User: What surface does this antibody Fv cover on its target, a plant bHLH transcription factor ACT-like domain-containing protein?

Target: MQVSVSSVELEKKRGFRINVSMEKSQPELLTSVLEAFEELGLDVLDADVSCADDTAFRLEALGSSQSEAAERSVDEQMVRHAVLQAIKKCMDGSSI

Starting design: VH: EVQLVESGGGLVQPGGSLRLSCAASGFTLSDYFMHWVRQAPGKGLEWVASIRTKIGSISYADSVKGRFTISADTSKNTAYLQMNSLRAEDTAVYYCARRAIYVTSSGRISYAFDYWGQGTLVTVSS VL: DIQMTQSPSSLSASVGDRVTITCRASQSIYYQLAWYQQKPGKAPKLLIYSADSLESGVPSRFSGSRSGTDFTLTISSLQPEDFATYYCQQLVRRSGLTFGQGTKVEIK

The two are predicted to dock like this:
């Protein structure tokens, strides 16, 4: 499992680019990661998903803050943590 | 077989209150963002409010903040719009809609409102 | 807030005509745009998602395109059932999910 987050500047707003790579996909994984963005007040601007098969998951997404308040209260560590927590909830919710 | 049915519209005086319901069937309401969109007679579409119960996300248009409250009862698979301090400009057909996530053939992710109810009319007049 | 400026507000056309409707966003929304059709007394119906992708069951005479912040809905050969009002919608913002003002397509 690999999650990377970097800051970018988008039309005078602070944004974040994320990359998520997992060797095993789960139901709801895409939705859960996108919702982690929305919980932080980030808009999903541009996002692409690649599922080579039922097992692999790759997501690249670009999110921007919705307001100056959200921009100042959100950093790369918070985004990475929110995404990791969303993935963890999906993994723990799966039954064998 | 996805269906959304609004109810609770009617005639009310300015300053009054109404509660709208959006009963969902064919899907689990708490798995989606649900929205209210209104359309004044002869006018365009205006987004009003949204809710995602699983993540506790709620948003309002500036025109209704402080007067309208969106909520949901997951056990009844129903969303609600409590409308207080109603004004003449709130007169409209109120639709509920479901936001879906789409993935294009190239893997591009986008959103759209894939199912709408038939609407319920709210008339605010003296 | 992101404003969606839709044009024209109305147009008259004949069956078989090529119809073009435009929508401009006040800032970049990438591909987060949908097009809807609404007939009198009915709820809106999704036509196009992701600016250029056709919803299932929608006739192939409908198409969408994007050039920067300019978006176009095209009906290649207008049919009698296409006389309706069309709306664009941006879906970038979690709040302030704005629609264009609408374009009424009427029979000439």
């Amino acid at each position: 499992m690999q999650v990377s987050v970097s800051s970018v500047e988008l039309e005078k707003k602070r944004g974040f680019r994320i990359n998520v790579s997992m060797e095993k996909s789960q139901p709801e994984l895409l939705t859960s990661v996108l919702e982690a963005f929305e919980e932080l007040g980030l808009d999903v601007l541009d996002a692409d998903v690649s599922c080579a098969d039922d097992t692999a998951f790759r997501l690249e997404a670009l999110g921007s803050s919705q307001s100056e308040a959200a921009e100042r209260s959100v950093d790369e560590q918070m985004v990475r943590h929110a995404v990791l927590q969303a993935i963890k909830k999906c993994m723990d919710g799966s039954s064998i | 077989e996805v269906q959304l049915v609004e109810s609770g519209g009617g005639l009310v005086q300015p300053g009054g209150s109404l509660r709208l319901s959006c009963a969902a069937s064919g899907f689990t309401l708490s798995d989606y963002f649900m929205h209210w969109v209104r359309q004044a007679p002869g006018k365009g579409l205006e987004w009003v409010a949204s809710i995602r119960t699983k993540i506790g996300s709620i948003s309002y248009a500036d025109s209704v903040k402080g007067r309208f409250t969106i909520s949901a009862d997951t056990s009844k698979n129903t969303a609600y719009l409590q409308m207080n301090s109603l004004r003449a400009e709130d007169t409209a057909v109120y639709y509920c809609a479901r936001r879906a996530i789409y993935v294009t053939s190239s893997g591009r992710i986008s959103y759209a409102f894939d199912y709408w109810g038939q609407g319920t009319l709210v008339t605010v007049s003296s | 807030d992101i404003q969606m400026t839709q044009s024209p507000s109305s147009l008259s056309a004949s069956v078989g005509d090529r119809v073009t409707i435009t929508c401009r966003a006040s800032q970049s929304i990438y591909y987060q745009l949908a097009w809807y059709q609404q007939k009198p007394g009915k709820a809106p119906k999704l036509l196009i998602y992701s600016a250029d992708s056709l919803e299932s069951g929608v006739p192939s005479r409908f198409s969408g395109s994007r050039s920067g912040t300019d978006f176009t809905l095209t009906i290649s050969s207008l049919q009698p059932e296409d006389f309706a009002t069309y709306y664009c919608q941006q879906l970038v913002r979690r709040s302030g999910l704005t629609f264009g003002q609408g374009t009424k397509v009427e029979i000439k």

Model: It covers a helix and the neighbouring strand edge. The target helix presents hydrophobic L30 and L34 alongside acidic E35, E38 and E39, while the stretch from D43 to V49 offers both side chains and backbone groups. Numbering is sequential along each chain, rather than by an antibody scheme. All structures and outcomes here are computed, with no experiment behind them.

User: VH I109 lies against target L30, A47, D48 and V49, with a backbone hydrogen bond to A47. Is the I109G mutant worth pursuing for binding?

Model: No, it is predicted to bind far worse. Glycine keeps the backbone bond but gives up the packing, and VL S28 loses its hydrogen bond to target E11. This hydrophobic patch probably needs a side chain to cover it. The starting design remains the current lead.

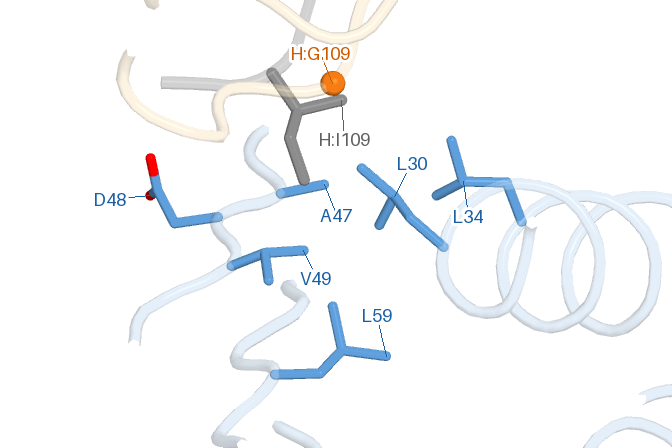
VH I109G near target L30, A47, D48 and V49, with the old side chain gray, the new one orange and target residues blue. Each close-up shows one of several predicted models, with close polar atoms joined by dashes; a bond that most other predictions lack is treated as absent in the text.

User: What is VH I109Y, at that same patch, likely to do together with VL V92I? The valine rests against target D43 and L45.

Model: Likely diminish binding severely. No reliable bound structure emerges, so there are no new contacts to read. Tyrosine may be too bulky for the patch, though the effects of the two swaps cannot be separated.

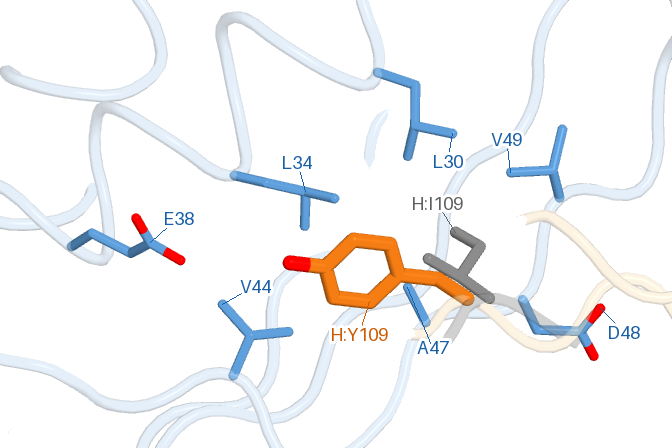
VH I109Y with target L30, L34, A47 and V49.

User: VL Q32 grazes target V44 and L45, while VL R93 forms a salt bridge with target D43, close to the like-charged K13. How would you characterise the impact of Q32L plus R93Y on the bound state?

Model: The modelled bound state is greatly destabilised, and the Fv has no dependable placement. Removing the charge that pairs with D43 is a plausible cause, but the leucine could also contribute.

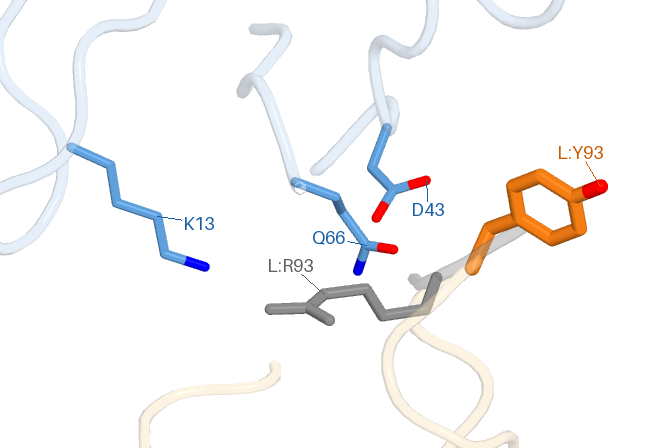
VL R93Y with target K13, D43 and Q66.

User: VL I29 only brushes target L45, as VL S95 does target Q66. True or false: I29L with S95Q strengthens binding.

Model: False; predicted binding gets much weaker. Both new residues keep those glancing contacts, while VL R93 loses its packing against target D43. That small change does not readily explain so large a drop.

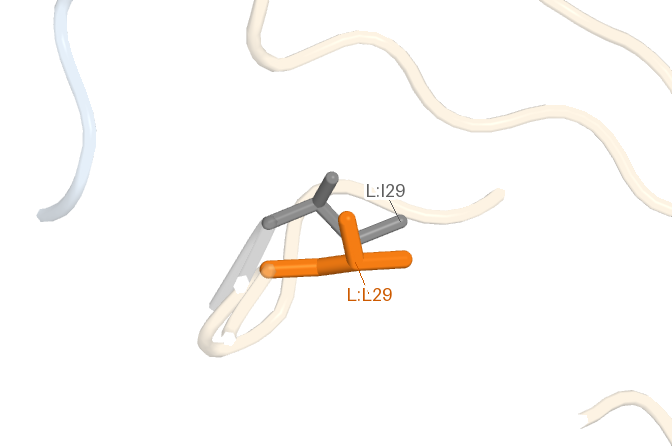
VL I29L, with no target residue near enough to draw.

User: VH R99 makes a salt bridge with target E38, and VH G107 bonds backbone to backbone with target V49. Determine whether binding rises after R99H and G107I.

Model: No, it falls steeply in the prediction, leaving no trustworthy structure. Histidine is shorter than arginine and mostly neutral, and isoleucine restricts the backbone more than glycine does, so either swap might disrupt its contact.

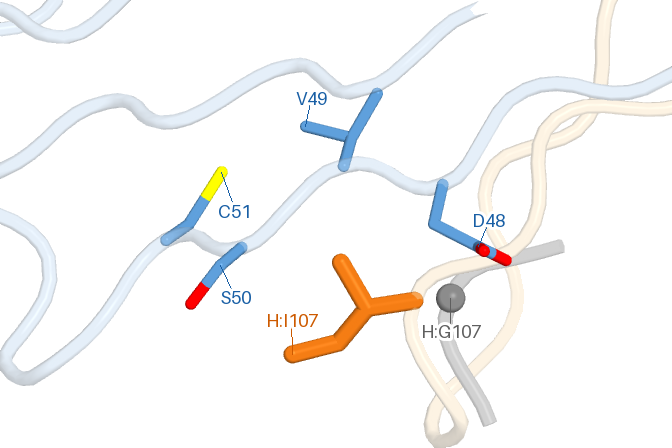
VH G107I with target D48, V49, S50 and C51.

User: Back at VH I109, which contacts target L30 and A47 through V49, is I109V worth pursuing?

Model: Yes, it is predicted to bind better, and this mutant becomes the current lead. Valine retains the packing against L30, A47 and V49 and the backbone bond to A47. The D48 contact goes, as does the bond from VL S28 to target E11. A compact, beta-branched side chain may cover the hydrophobic patch while fitting more easily beside the strand.

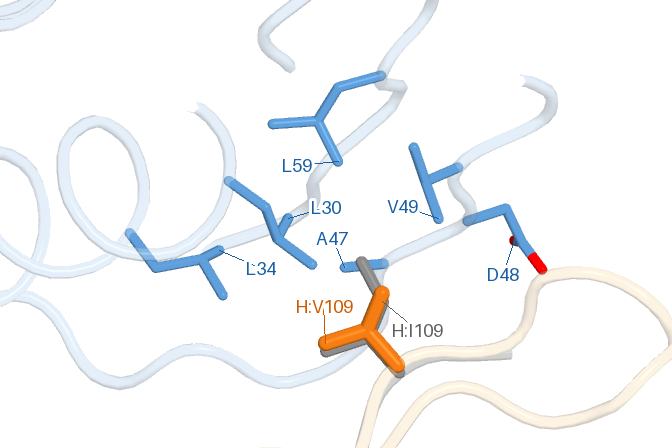
VH I109V with target L30, A47, D48 and V49.

User: In this lead, VH I55 sits against target E38 and E39. What's I55L likely to do to binding?

Model: Likely nothing, so it is not kept. Leucine meets E35 and E39 instead, apparently trading one patch of the helix for a comparable one.

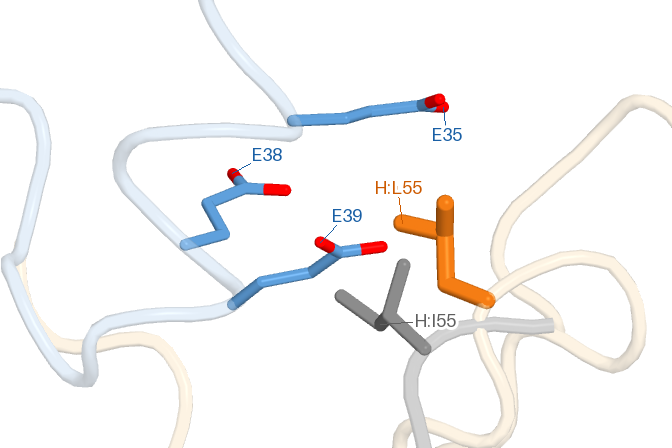
VH I55L with target E35, E38 and E39.

User: VH S106 has no lasting contact with the target. How does S106D affect the bound state?

Model: The computed bound state is essentially unaltered. Aspartate finds no steady partner either, which probably explains why the added charge matters little. Serine stays.

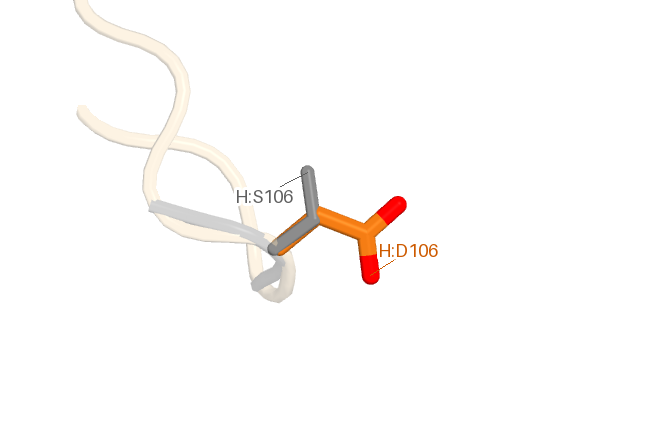
VH S106D, with no target residue within drawing range.

User: VH V103 touches target V49, and VL R94 hydrogen-bonds to target Q66 and the E38 backbone. True or false: V103I with R94H strengthens binding.

Model: False; predicted binding is essentially unchanged. Isoleucine reaches target L30 as well as V49, while histidine only skims E38, L42, D43 and Q66. VH Y111 shifts from target V44 to L34, and VL V92 gains contact with target D43. Added packing may offset the lost hydrogen bonds. Neither swap is carried forward.

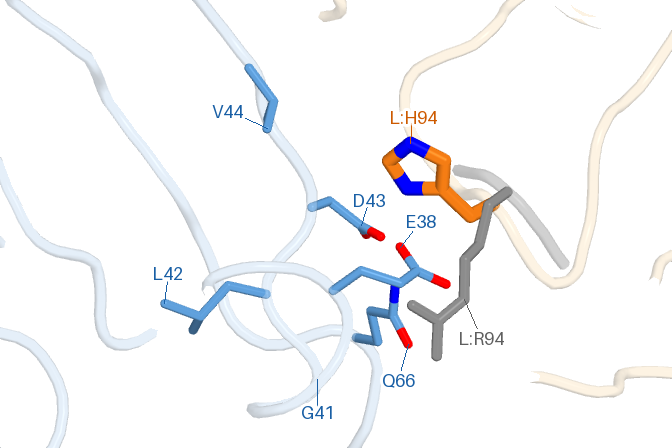
VL R94H with target E38, L42, D43 and Q66.

User: VL Q27 lightly touches target E11. Does binding rise if Q27R accompanies VL R94N, replacing the same arginine that bonds to E38 and Q66?

Model: No, it is expected to stay flat, and the current lead stands. The new arginine lies near target K13, also positive, and asparagine merely grazes target D43. The side-chain bonds of VL R94 again look dispensable.

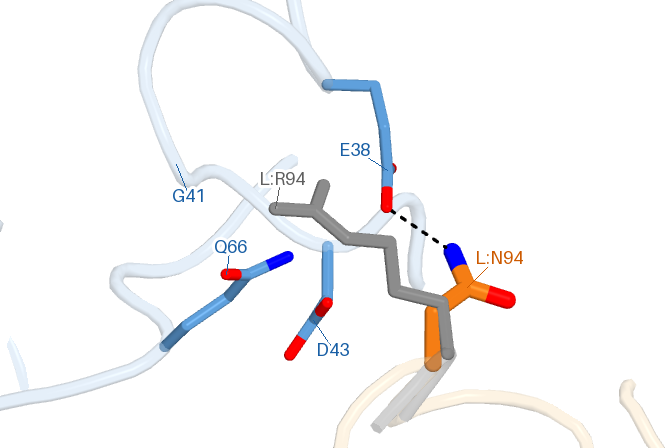
VL R94N with target E38, G41, D43 and Q66.

User: VH I55 contacts target E38 and E39, and VH I101 contacts target T31. Is a mutant with I55F and I101V worth pursuing?

Model: Not for binding; the prediction is about the same, so both are left behind. Phenylalanine lies against target E35 and E39, and valine against L34. VH K54 gains a salt bridge to target E35, and VL S28 regains its bond to target E11. The contacts seem to rearrange without net benefit.

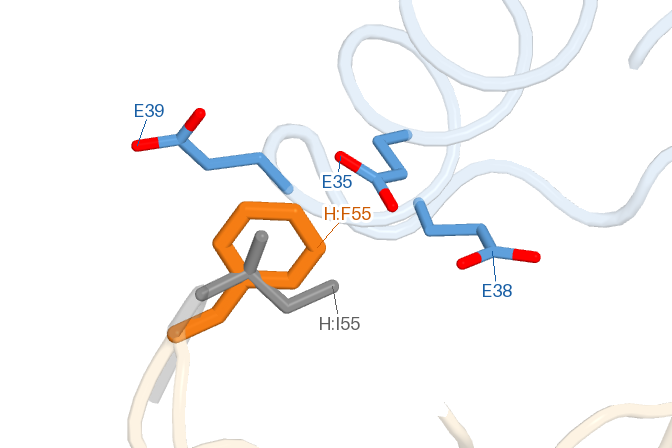
VH I55F with target E35, E38 and E39.

User: VL Q32 makes only faint contact with target V44 and L45. What's Q32W likely to do?

Model: Likely diminish binding sharply. Tryptophan presses against both residues and hydrogen-bonds to their backbone, and VH I55 picks up target E35. However, VH V109 loses target V49, VH Y111 loses target V44, and VL Y30 loses target L62. The large ring probably makes its own contacts at the expense of the surrounding fit.

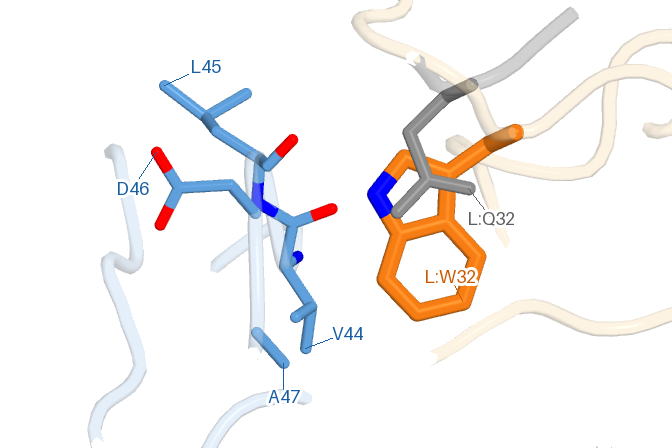
VL Q32W with target V44, L45, D46 and A47.

User: In the current lead, VH F33 just brushes target E38, and VL S95 has no consistent target contact. How would you characterise the impact of F33L plus S95N?

Model: The bound state is predicted to be stabilised, and both swaps join VH I109V in the current lead. Leucine makes no steady target contact, while asparagine hydrogen-bonds to target Q66. VH R52 adds a salt bridge to target E38, and VH Y111 gains target L34. The amide may have the right reach for Q66, and removing the ring may give R52 room, but neither swap can be credited alone.

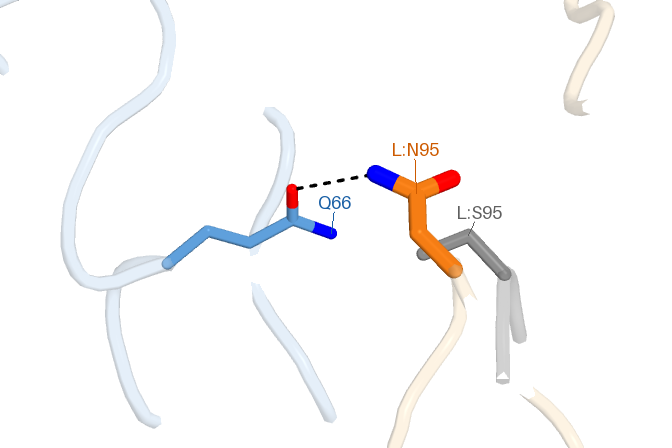
VL S95N with target Q66.

User: VH I55 still rests on target E38 and E39, and VH V103 on target V49. True or false: I55S with V103D strengthens binding.

Model: False; modelled binding gets far weaker, with no convincing bound arrangement. Serine offers less packing surface, and aspartate would put a charge beside hydrophobic V49. Either or both could be responsible.

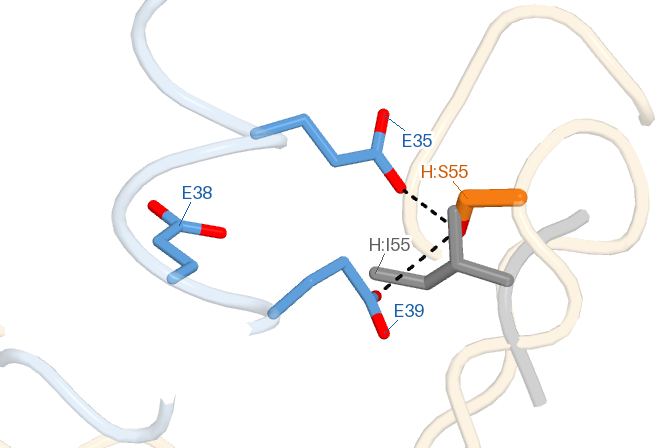
VH I55S with target E35, E38 and E39.

User: VH I101 now meets target T31 and L34, while VL Q32 still skims target V44 and L45. Determine whether binding rises after I101M with Q32W.

Model: No, it is predicted to fall a long way, and the contacts are too uncertain to describe. Q32W alone is harmful in an earlier lead, making it the likelier cause; methionine's own effect is unknown.

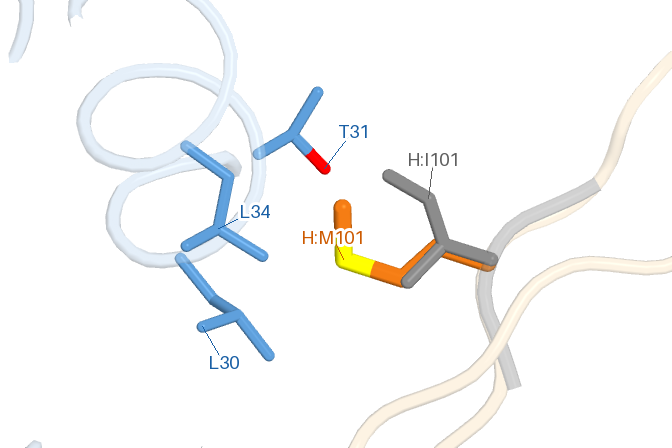
VH I101M with target L30, T31 and L34.

User: With VH I55 against target E38 and E39, is I55L worth pursuing in this newer lead?

Model: Not for binding, which is predicted to be about unchanged. Leucine spans target E35, E38 and E39, but VH Y111 loses target L34 and VL R94 loses its backbone bond to target D43. The gain and losses may cancel, and isoleucine stays.

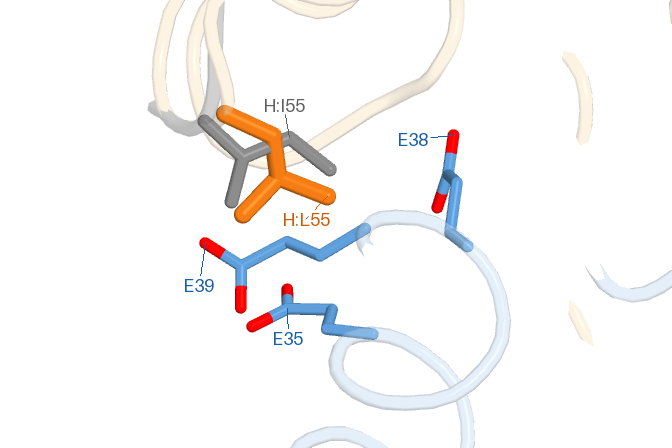
VH I55L beside target E35, E38 and E39.

User: Which design comes out best overall?

Model: The one carrying VH F33L, VH I109V and VL S95N. It is predicted to bind far better than the start, with a confidently modelled interface.

Final design: VH: EVQLVESGGGLVQPGGSLRLSCAASGFTLSDYLMHWVRQAPGKGLEWVASIRTKIGSISYADSVKGRFTISADTSKNTAYLQMNSLRAEDTAVYYCARRAIYVTSSGRVSYAFDYWGQGTLVTVSS VL: DIQMTQSPSSLSASVGDRVTITCRASQSIYYQLAWYQQKPGKAPKLLIYSADSLESGVPSRFSGSRSGTDFTLTISSLQPEDFATYYCQQLVRRNGLTFGQGTKVEIK

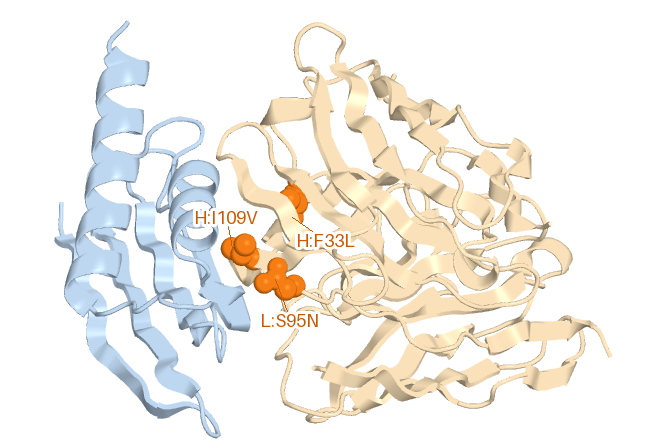
The whole final complex, with the target pale blue, the binder pale orange and side chains that differ from the start as orange spheres.

User: What does this target want from a binder?

Model: The predictions favor backbone pairing along the strand edge, supported by compact hydrophobic side chains. VH G107 and V109 bond to target V49 and A47 respectively, and valine suits VH 109 better than isoleucine or glycine. VH I101, V103 and Y111 extend the packing over target T31, L34, V44 and V49, while VL Y30 and V92 cover target L45.

Around that core, they favor positive charges facing the acids: VH R52 with target E35 and E38, VH R99 with E38, and VL R93 with D43. Leucine at VH 33 and asparagine at VL 95, which bonds to target Q66, are favored as a pair. VH 55 accepts other sizeable hydrophobic residues, and VH 106 and VL 94 tolerate the swaps tried, without gain.

The predictions argue against stripping the side chain from VH 109, putting tryptophan at VL 32, or combining VL I29L with S95Q. Tyrosine at VH 109, isoleucine at VH 107, polar replacements at VH 55 and 103, and loss of VH R99 or VL R93 also look risky, though that evidence comes only from paired swaps.